# Editing a minibinder against an Ssb-like OB fold

The surface this binder covers is made of beta strands and the loops between them, where exposed aromatic rings lie among lysines and other polar side chains. It belongs to the single-stranded DNA binding protein Ssb-like OB fold domain-containing protein of Candidatus Pacearchaeota.

Target sequence: MKVAELKAGEGKVDVVVTIKSKEEPRSMIKFGKELVLCNAVAEDDSGEIKLTLWNADATRVSKGDKVHITNGYVSEFQGERQLTAGKFGKIEVLEEAEE

Starting design, a helical minibinder of 85 residues: SNYDFNSKAGRLFFLEFLVPLVAYLVGGEVKREEDRLETIKELKDILKDIKSKQVYNAYVEVYGKKQTEELKKATEDRIKKLENQ

Co-folded model of the target and the binder:
């Protein structure tokens, strides 16, 4: 799939993207545990999409990495699409960024 | 909830996580029964927060009623889907 083809409400997302930018992680306590959130922008040759990184992904994924996201989900908030692996998806680093 | 919804700062901090947190739980195919049941419980906890007067009113003030009702519906729809799985 390509980023431009993703639609809000779409599940079982399977894409390969590069991390264009990444914000500082933030955390909260919910459900009796720490949840870490990091907002990022992902891209491919078709476009860009906001990407939210959760927990371990928030620290192990870096700007410039090429990643494969499986079982992901696309939502929409105020007209902007948002991609996430979520609780049940996976992010695999295929190629680490070069300096 | 672990947040002080009686203060403006507590409400605003929670709002920054609320939309992405719902997406985190709404997305993806759930394969294990234990995970399905846990996620239903987590979504119901979030729905209780959204329905509280202080959180609901704060969300409406920041994002408007339409966005607030859409978030509530997305949460409710995911619960129904998982309960019927």
């Amino acid at each position: 799939m390509k980023v431009a083809e993703l639609k809000a409400g779409e599940g079982k997302v399977d894409v390969v993207v590069t991390i264009k930018s990444k914000e500082e992680p933030r955390s909260m306590i919910k459900f009796g545990k720490e949840l870490v959130l990091c907002n990022a922008v992902a891209e491919d040759d078709s476009g860009e999409i906001k990407l939210t990184l959760w927990n371990a992904d928030a620290t192990r994924v870096s700007k410039g990495d090429k990643v494969h996201i499986t079982n992901g989900y696309v939502s929409e908030f105020q007209g902007e699409r948002q991609l996430t692996a979520g609780k049940f998806g996976k992010i695999e680093v295929l190629e680490e960024a070069e300096e | 909830s672990n947040y002080d919804f009686n203060s403006k700062a507590g409400r605003l901090f929670f709002l920054e996580f609320l939309v992405p947190l719902v997406a985190y739980l709404v997305g993806g195919e759930v394969k294990r029964e234990e995970d399905r049941l846990e996620t239903i419980k987590e979504l119901k906890d979030i729905l209780k927060d959204i329905k509280s007067k202080q959180v609901y009113n704060a969300y409406v003030e920041v994002y408007g009623k339409k966005q607030t009702e859409e978030l509530k519906k997305a949460t409710e729809d995911r619960i129904k889907k998982l309960e019927n799985q």

The binder's first helix lies across target Met28, Leu37, Trp54 and Phe77. Its second meets target Phe31 and Phe88 and brings acidic side chains to target Lys30, Lys33 and Lys87.

Every structure here, and every verdict on binding, is computed rather than measured. Each variant is built on the best design so far, the template, and compared with it.

## P20R

Binder Pro20, in the first helix, rests against target Leu37. Where does an arginine variant land relative to the template?

Prediction: Above it.

Arg20 keeps that contact, reaches target Thr52 and Trp54, and hydrogen-bonds to target Asn39 and Gln82. The gain may come from these contacts or simply from removing proline, which cannot donate a helical backbone hydrogen bond. P20R is carried forward.

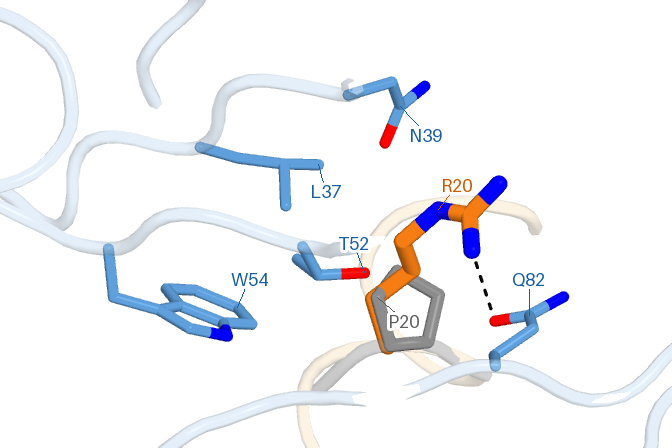
P20R, with the old side chain gray, the new one orange, and target Leu37, Asn39, Thr52, Trp54 and Gln82 blue. These views use one predicted model apiece and draw its polar contacts as dashes; a bond that most other predictions lack is treated as absent in the text.

## F14L, V26M and I46F

In the binder's first helix, Phe14 touches target Met28 and Val26 touches target Tyr73; in its second, Ile46 meets target Phe31. Would this variant lose grip?

Prediction: Yes, its grip would loosen greatly.

Leu14 and Met26 keep their partners, but Phe46 has no lasting target contact. Its ring may fit poorly beside target Phe31, though the other edits could share the blame.

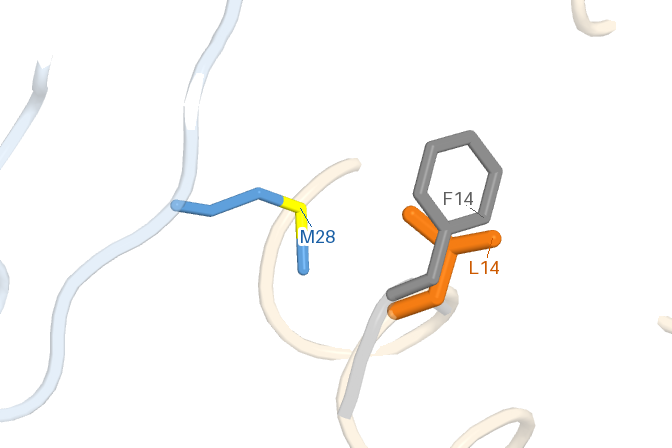
F14L beside target Met28.

## R20S, E29D and Y63M

Binder Arg20 holds its network around target Trp54, loop residue Glu29 pairs with target Lys12, and third-helix Tyr63 lies against target Phe77 and Gln78. What's the likely effect of replacing all three?

Prediction: Likely a gain in binding.

Ser20 touches only target Trp54, Asp29 grazes target Lys12 and Phe88, and Met63 keeps target Phe77. Binder Glu16 switches its salt bridge from target Arg26 to Lys50, and binder Leu15 reaches target Phe77, so the first helix may settle more comfortably. All three edits enter the template.

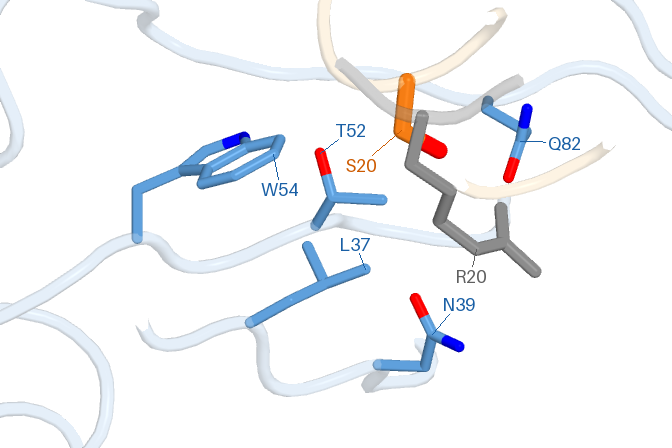
R20S near target Leu37, Asn39, Trp54 and Gln82.

## S20R

Binder Ser20 sits against target Trp54. Up, down, or flat: binding once arginine returns?

Prediction: Flat.

Arginine recovers its hydrogen bonds to target Asn39 and Gln82, which apparently add little. This suggests that P20R helps mainly by removing proline, and that the previous gain owes more to E29D, Y63M or both. Serine stays.

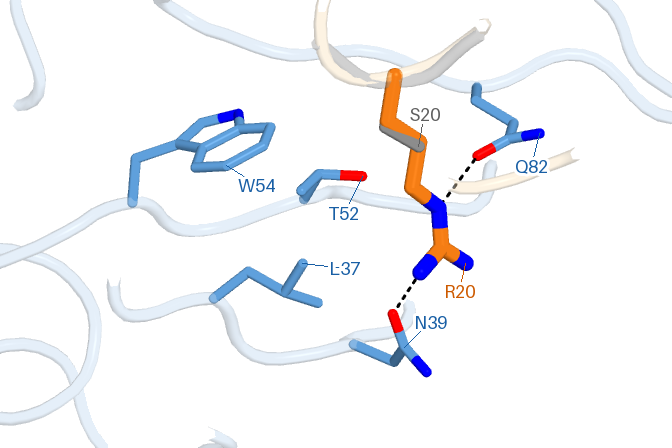
S20R near target Asn39, Trp54 and Gln82.

## E42Y

Binder Glu42, in the second helix, touches target Phe31 and forms salt bridges with target Lys33 and Lys87. Where does a tyrosine variant land?

Prediction: On par with the template.

Tyr42 stays against target Phe31 and hydrogen-bonds to target Lys33, perhaps offsetting the lost charge pairing. The edit is not kept.

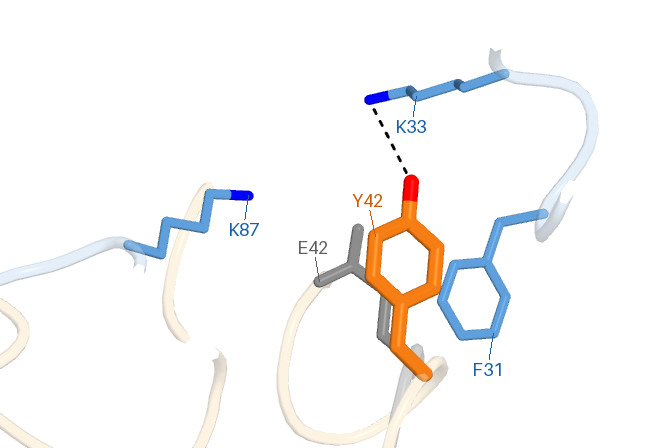
E42Y among target Phe31, Lys33 and Lys87.

## F14Y, G27T and Q67K

Binder Phe14 touches target Met28. The binder's loop residue Gly27 grazes target Asn71, Tyr73 and Phe88, and its fourth-helix Gln67 brushes target Gln78. Would these edits loosen the grip?

Prediction: No, it stays about the same.

Tyr14 hydrogen-bonds to target Lys30, Thr27 to the backbone of target Asn71 and Gly72, and Lys67 pairs with target Glu76. These polar contacts may only repay the cost of displacing water. The template stands.

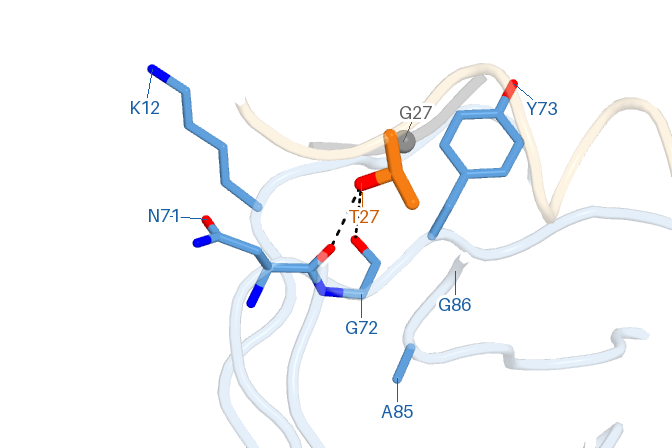
G27T beside target Asn71, Gly72 and Tyr73.

## K8R, E16N and S20F

Along the binder's first helix, Lys8 has no steady partner, Glu16 pairs with target Lys50 and touches target Phe77, and Ser20 meets target Trp54. What's the likely effect of these edits?

Prediction: Likely a loss in binding.

Arg8 remains unengaged, Asn16 loses the salt bridge, and Phe20 contacts target Leu37, Thr52, Trp54 and Gln82. The missing charge could be responsible, as could a rigid ring in a partly polar site.

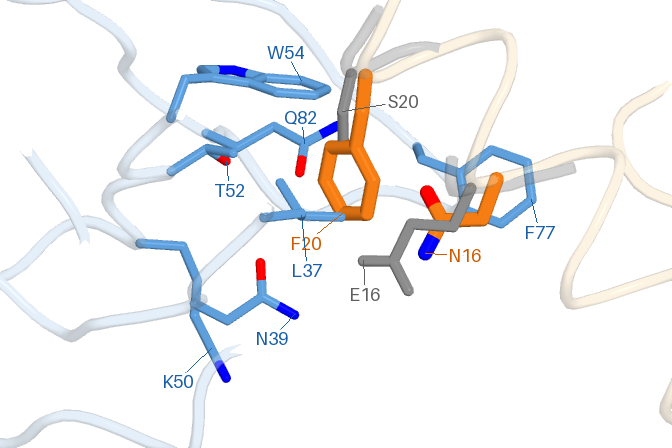
S20F and E16N near target Leu37, Lys50, Trp54, Phe77 and Gln82.

## E42L

Binder Glu42 bridges target Lys33 and Lys87 beside target Phe31. Up, down, or flat: binding with leucine here?

Prediction: Flat.

Leu42 lies against target Phe31 and Lys33. Lysine has a long hydrocarbon stem, so nonpolar contact plausibly substitutes for the salt bridges. Glutamate stays.

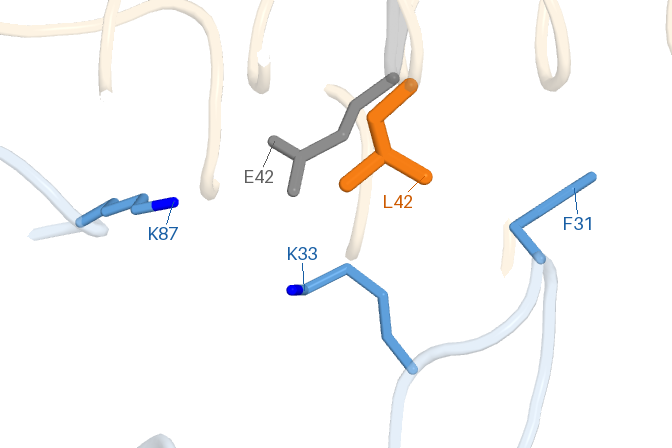
E42L among target Phe31, Lys33 and Lys87.

## L15M, F17V and I46H

In the binder's first helix, Leu15 touches target Phe77, while Phe17 spans target Met28, Lys30 and Trp54. Binder Ile46 meets target Phe31. Where does this variant land?

Prediction: Far below the template.

Met15 and His46 keep their partners, but Val17 reaches only target Met28. Losing the ring probably leaves a gap, and histidine is a more polar neighbor for target Phe31. Both variants replacing Ile46 fare very poorly, though neither isolates that edit.

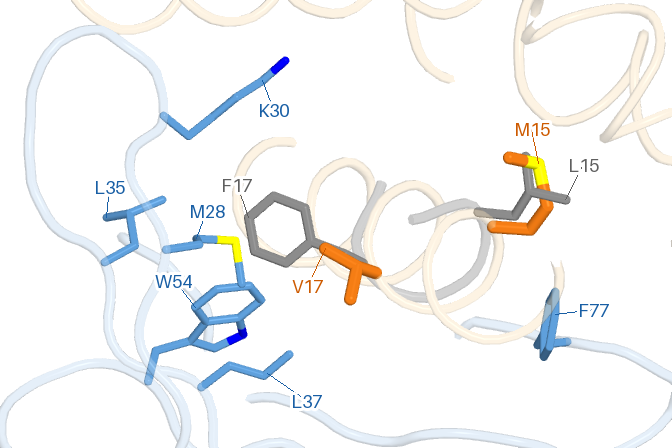
F17V and L15M near target Met28, Lys30, Trp54 and Phe77.

## Y3F, T39A and Y59F

Tyr3, in the binder's opening loop, touches target Met28. Its second-helix Thr39 hydrogen-bonds to target Lys87 and meets target Phe88, and its third-helix Tyr59 grazes target Phe77. Would removing these hydroxyls cost grip?

Prediction: No, the grip is about unchanged.

Phe3 and Ala39 retain their nonpolar contacts, while Phe59 has no steady partner. The threonine's hydrogen bond therefore looks dispensable. The template stands.

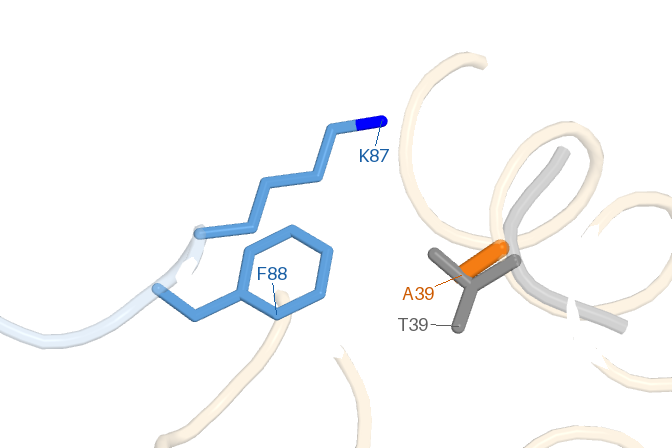
T39A beside target Lys87 and Phe88.

## L21I, Y24V and T39V

In the binder's first helix, Leu21 touches target Phe31, Leu35 and Trp54, and Tyr24 lies along target Trp54, Gly86 and Lys87. Binder Thr39 engages target Lys87 and Phe88. What's the likely effect of editing all three?

Prediction: Likely a large loss in binding.

Ile21 loses target Leu35. Val24 trades target Gly86 for Thr84 but retains a backbone hydrogen bond with target Lys87, and Val39 keeps only target Phe88. Since alanine appears tolerated at binder position 39, suspicion falls on 21 and 24, where beta-branched replacements may strain the helix and cover target Trp54 less well.

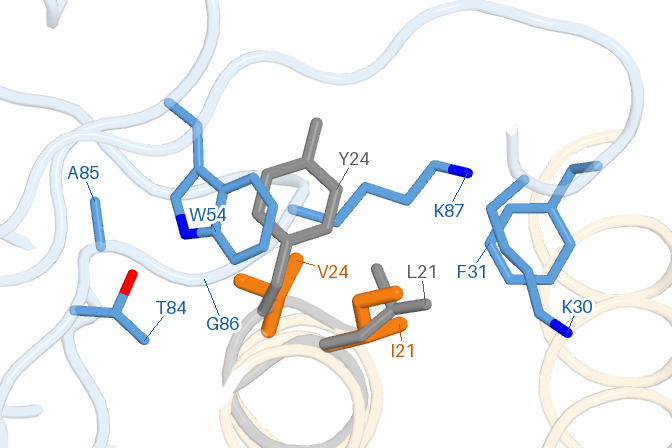
Y24V and L21I near target Phe31, Trp54, Thr84, Gly86 and Lys87.

## G27M

Binder Gly27 only skims target Asn71, Tyr73 and Phe88. Up, down, or flat: binding with methionine in this loop?

Prediction: Flat.

Met27 reaches target Gly11 and Tyr73, but binder Val19 loses target Phe77, so gains and losses may cancel. Glycine stays.

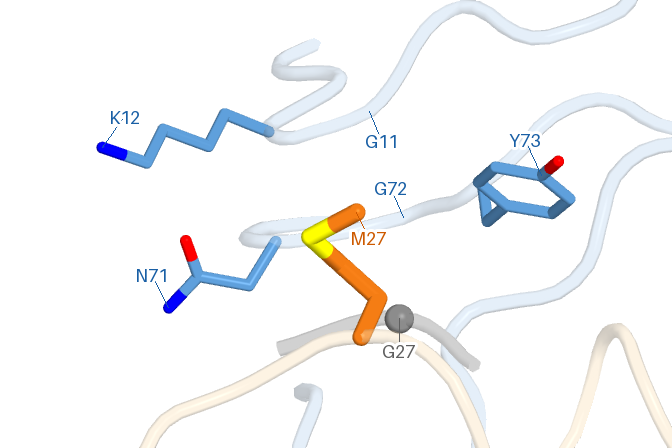
G27M near target Gly11, Asn71 and Tyr73.

## Y3F, Q67K and A74L

Binder Tyr3 rests on target Met28. In the binder's fourth helix, Gln67 brushes target Gln78 and Ala74 brushes target Tyr73. Where does this variant land?

Prediction: Above the template.

Phe3 keeps target Met28, Lys67 forms a salt bridge with target Glu76, and Leu74 still only grazes its neighbor. The bridge may help, but Q67K and Y3F each also appear in a neutral variant, so the contacts do not fully explain the gain. All three edits are carried forward.

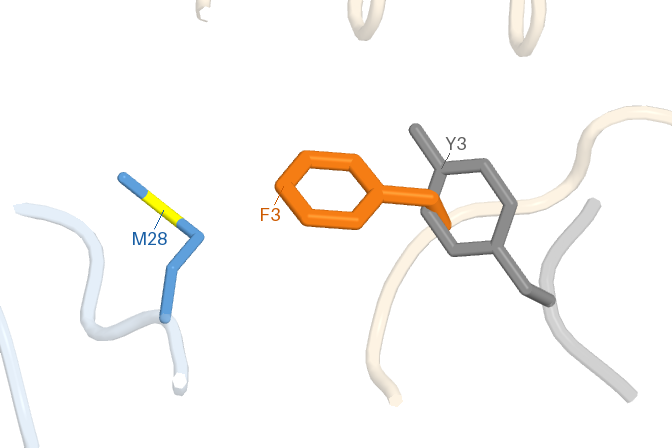
Y3F beside target Met28.

## S20T, T39D and E42L

Binder Ser20 touches target Trp54 and now hydrogen-bonds to target Gln82. Binder Thr39 engages target Lys87 and Phe88, and binder Glu42 engages target Phe31, Lys33 and Lys87. Would this variant lose grip?

Prediction: Yes, its grip would loosen.

Thr20 touches target Gln82 but loses the hydrogen bond and the tryptophan contact. Asp39 gains a salt bridge to target Lys87, while Leu42 gives up its charge pairing. Threonine's branch may fit poorly, or aspartate may be costly beside target Phe88.

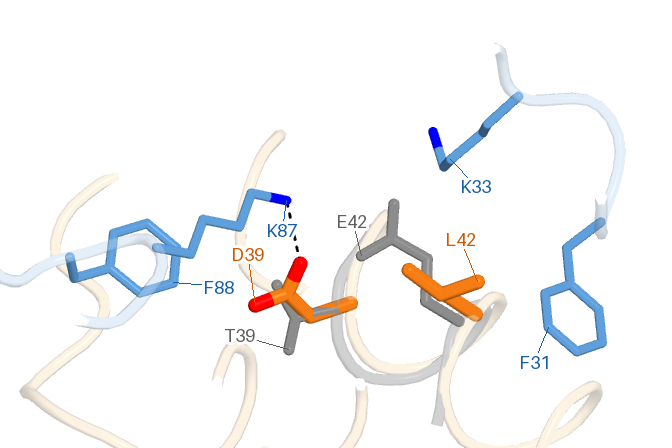
E42L and T39D among target Phe31, Lys33, Lys87 and Phe88.

## E42L

Binder Glu42 still touches target Phe31 and pairs with target Lys33 and Lys87. Up, down, or flat: binding after E42L alone on this template?

Prediction: Flat.

Leu42 again rests against target Phe31 and Lys33, and is not kept. The preceding loss therefore probably involves S20T, T39D or both.

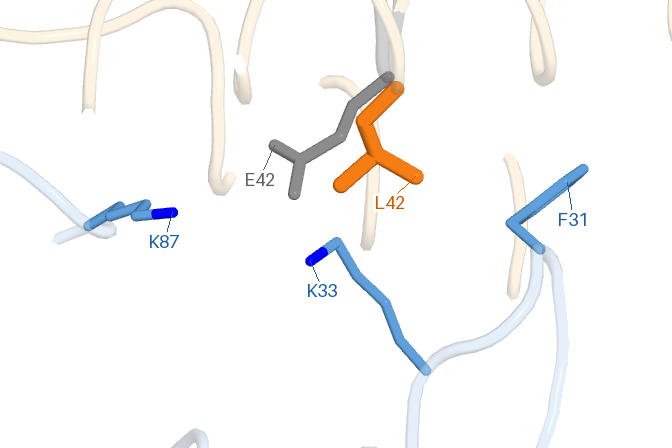
E42L beside target Phe31, Lys33 and Lys87.

## F17I, Y24R and L74F

Binder Phe17 spans target Met28, Lys30 and Trp54. Binder Tyr24 lines target Trp54, Gly86 and Lys87 and hydrogen-bonds to target Asn55, while binder Leu74 skims target Tyr73. What's the likely effect of these edits?

Prediction: Likely a loss in binding.

Ile17 touches target Met28 and Leu37 but misses the tryptophan. Arg24 keeps its neighbors except target Asn55, Phe74 remains peripheral, and binder Lys67 loses its salt bridge. Removing aromatic rings from around target Trp54 is a plausible cause, though no edit is isolated.

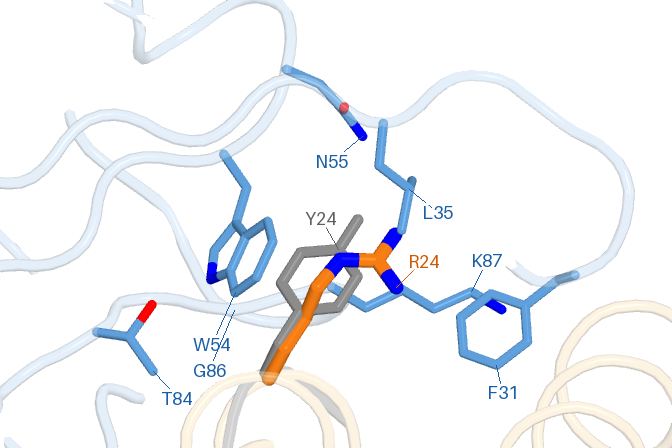
Y24R near target Trp54, Asn55, Gly86 and Lys87.

## The final design

The best design is the Y3F, Q67K and A74L variant, which also carries P20S, E29D and Y63M relative to the start. It is predicted to bind far better than the starting design, with a confidently modelled interface.

Final sequence: SNFDFNSKAGRLFFLEFLVSLVAYLVGGDVKREEDRLETIKELKDILKDIKSKQVYNAYVEVMGKKKTEELKKLTEDRIKKLENQ

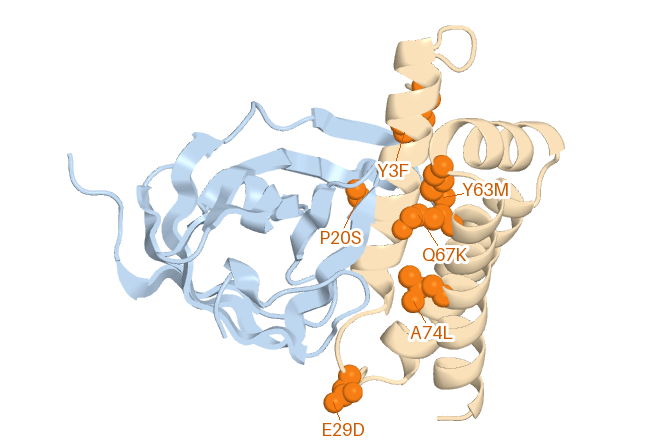
The final complex, with the target pale blue, the binder pale orange, and side chains that differ from the start as orange spheres.

## What this target wants

The predictions favor a helix that lays large nonpolar side chains over target Met28, Phe31 and Trp54. Binder Phe17, Leu21 and Tyr24 appear to carry this core, with Ile46 supporting it from the second helix. Every variant replacing any of them is predicted to bind less well, though always alongside other edits.

At binder position 20, serine and arginine do about equally well. Proline is best avoided there, and phenylalanine and threonine appear only in losing combinations.

Around the core, the favored design matches charges: binder Glu16 with target Lys50, binder Lys67 with target Glu76, and second-helix acids with target Lys30, Lys33 and Lys87. Not every pair is needed, since binder position 42 also accepts leucine or tyrosine, and extra contacts from binder position 27 bring no evident gain. Above all, the predictions favor keeping the aromatic core intact and avoiding smaller, beta-branched replacements for its rings.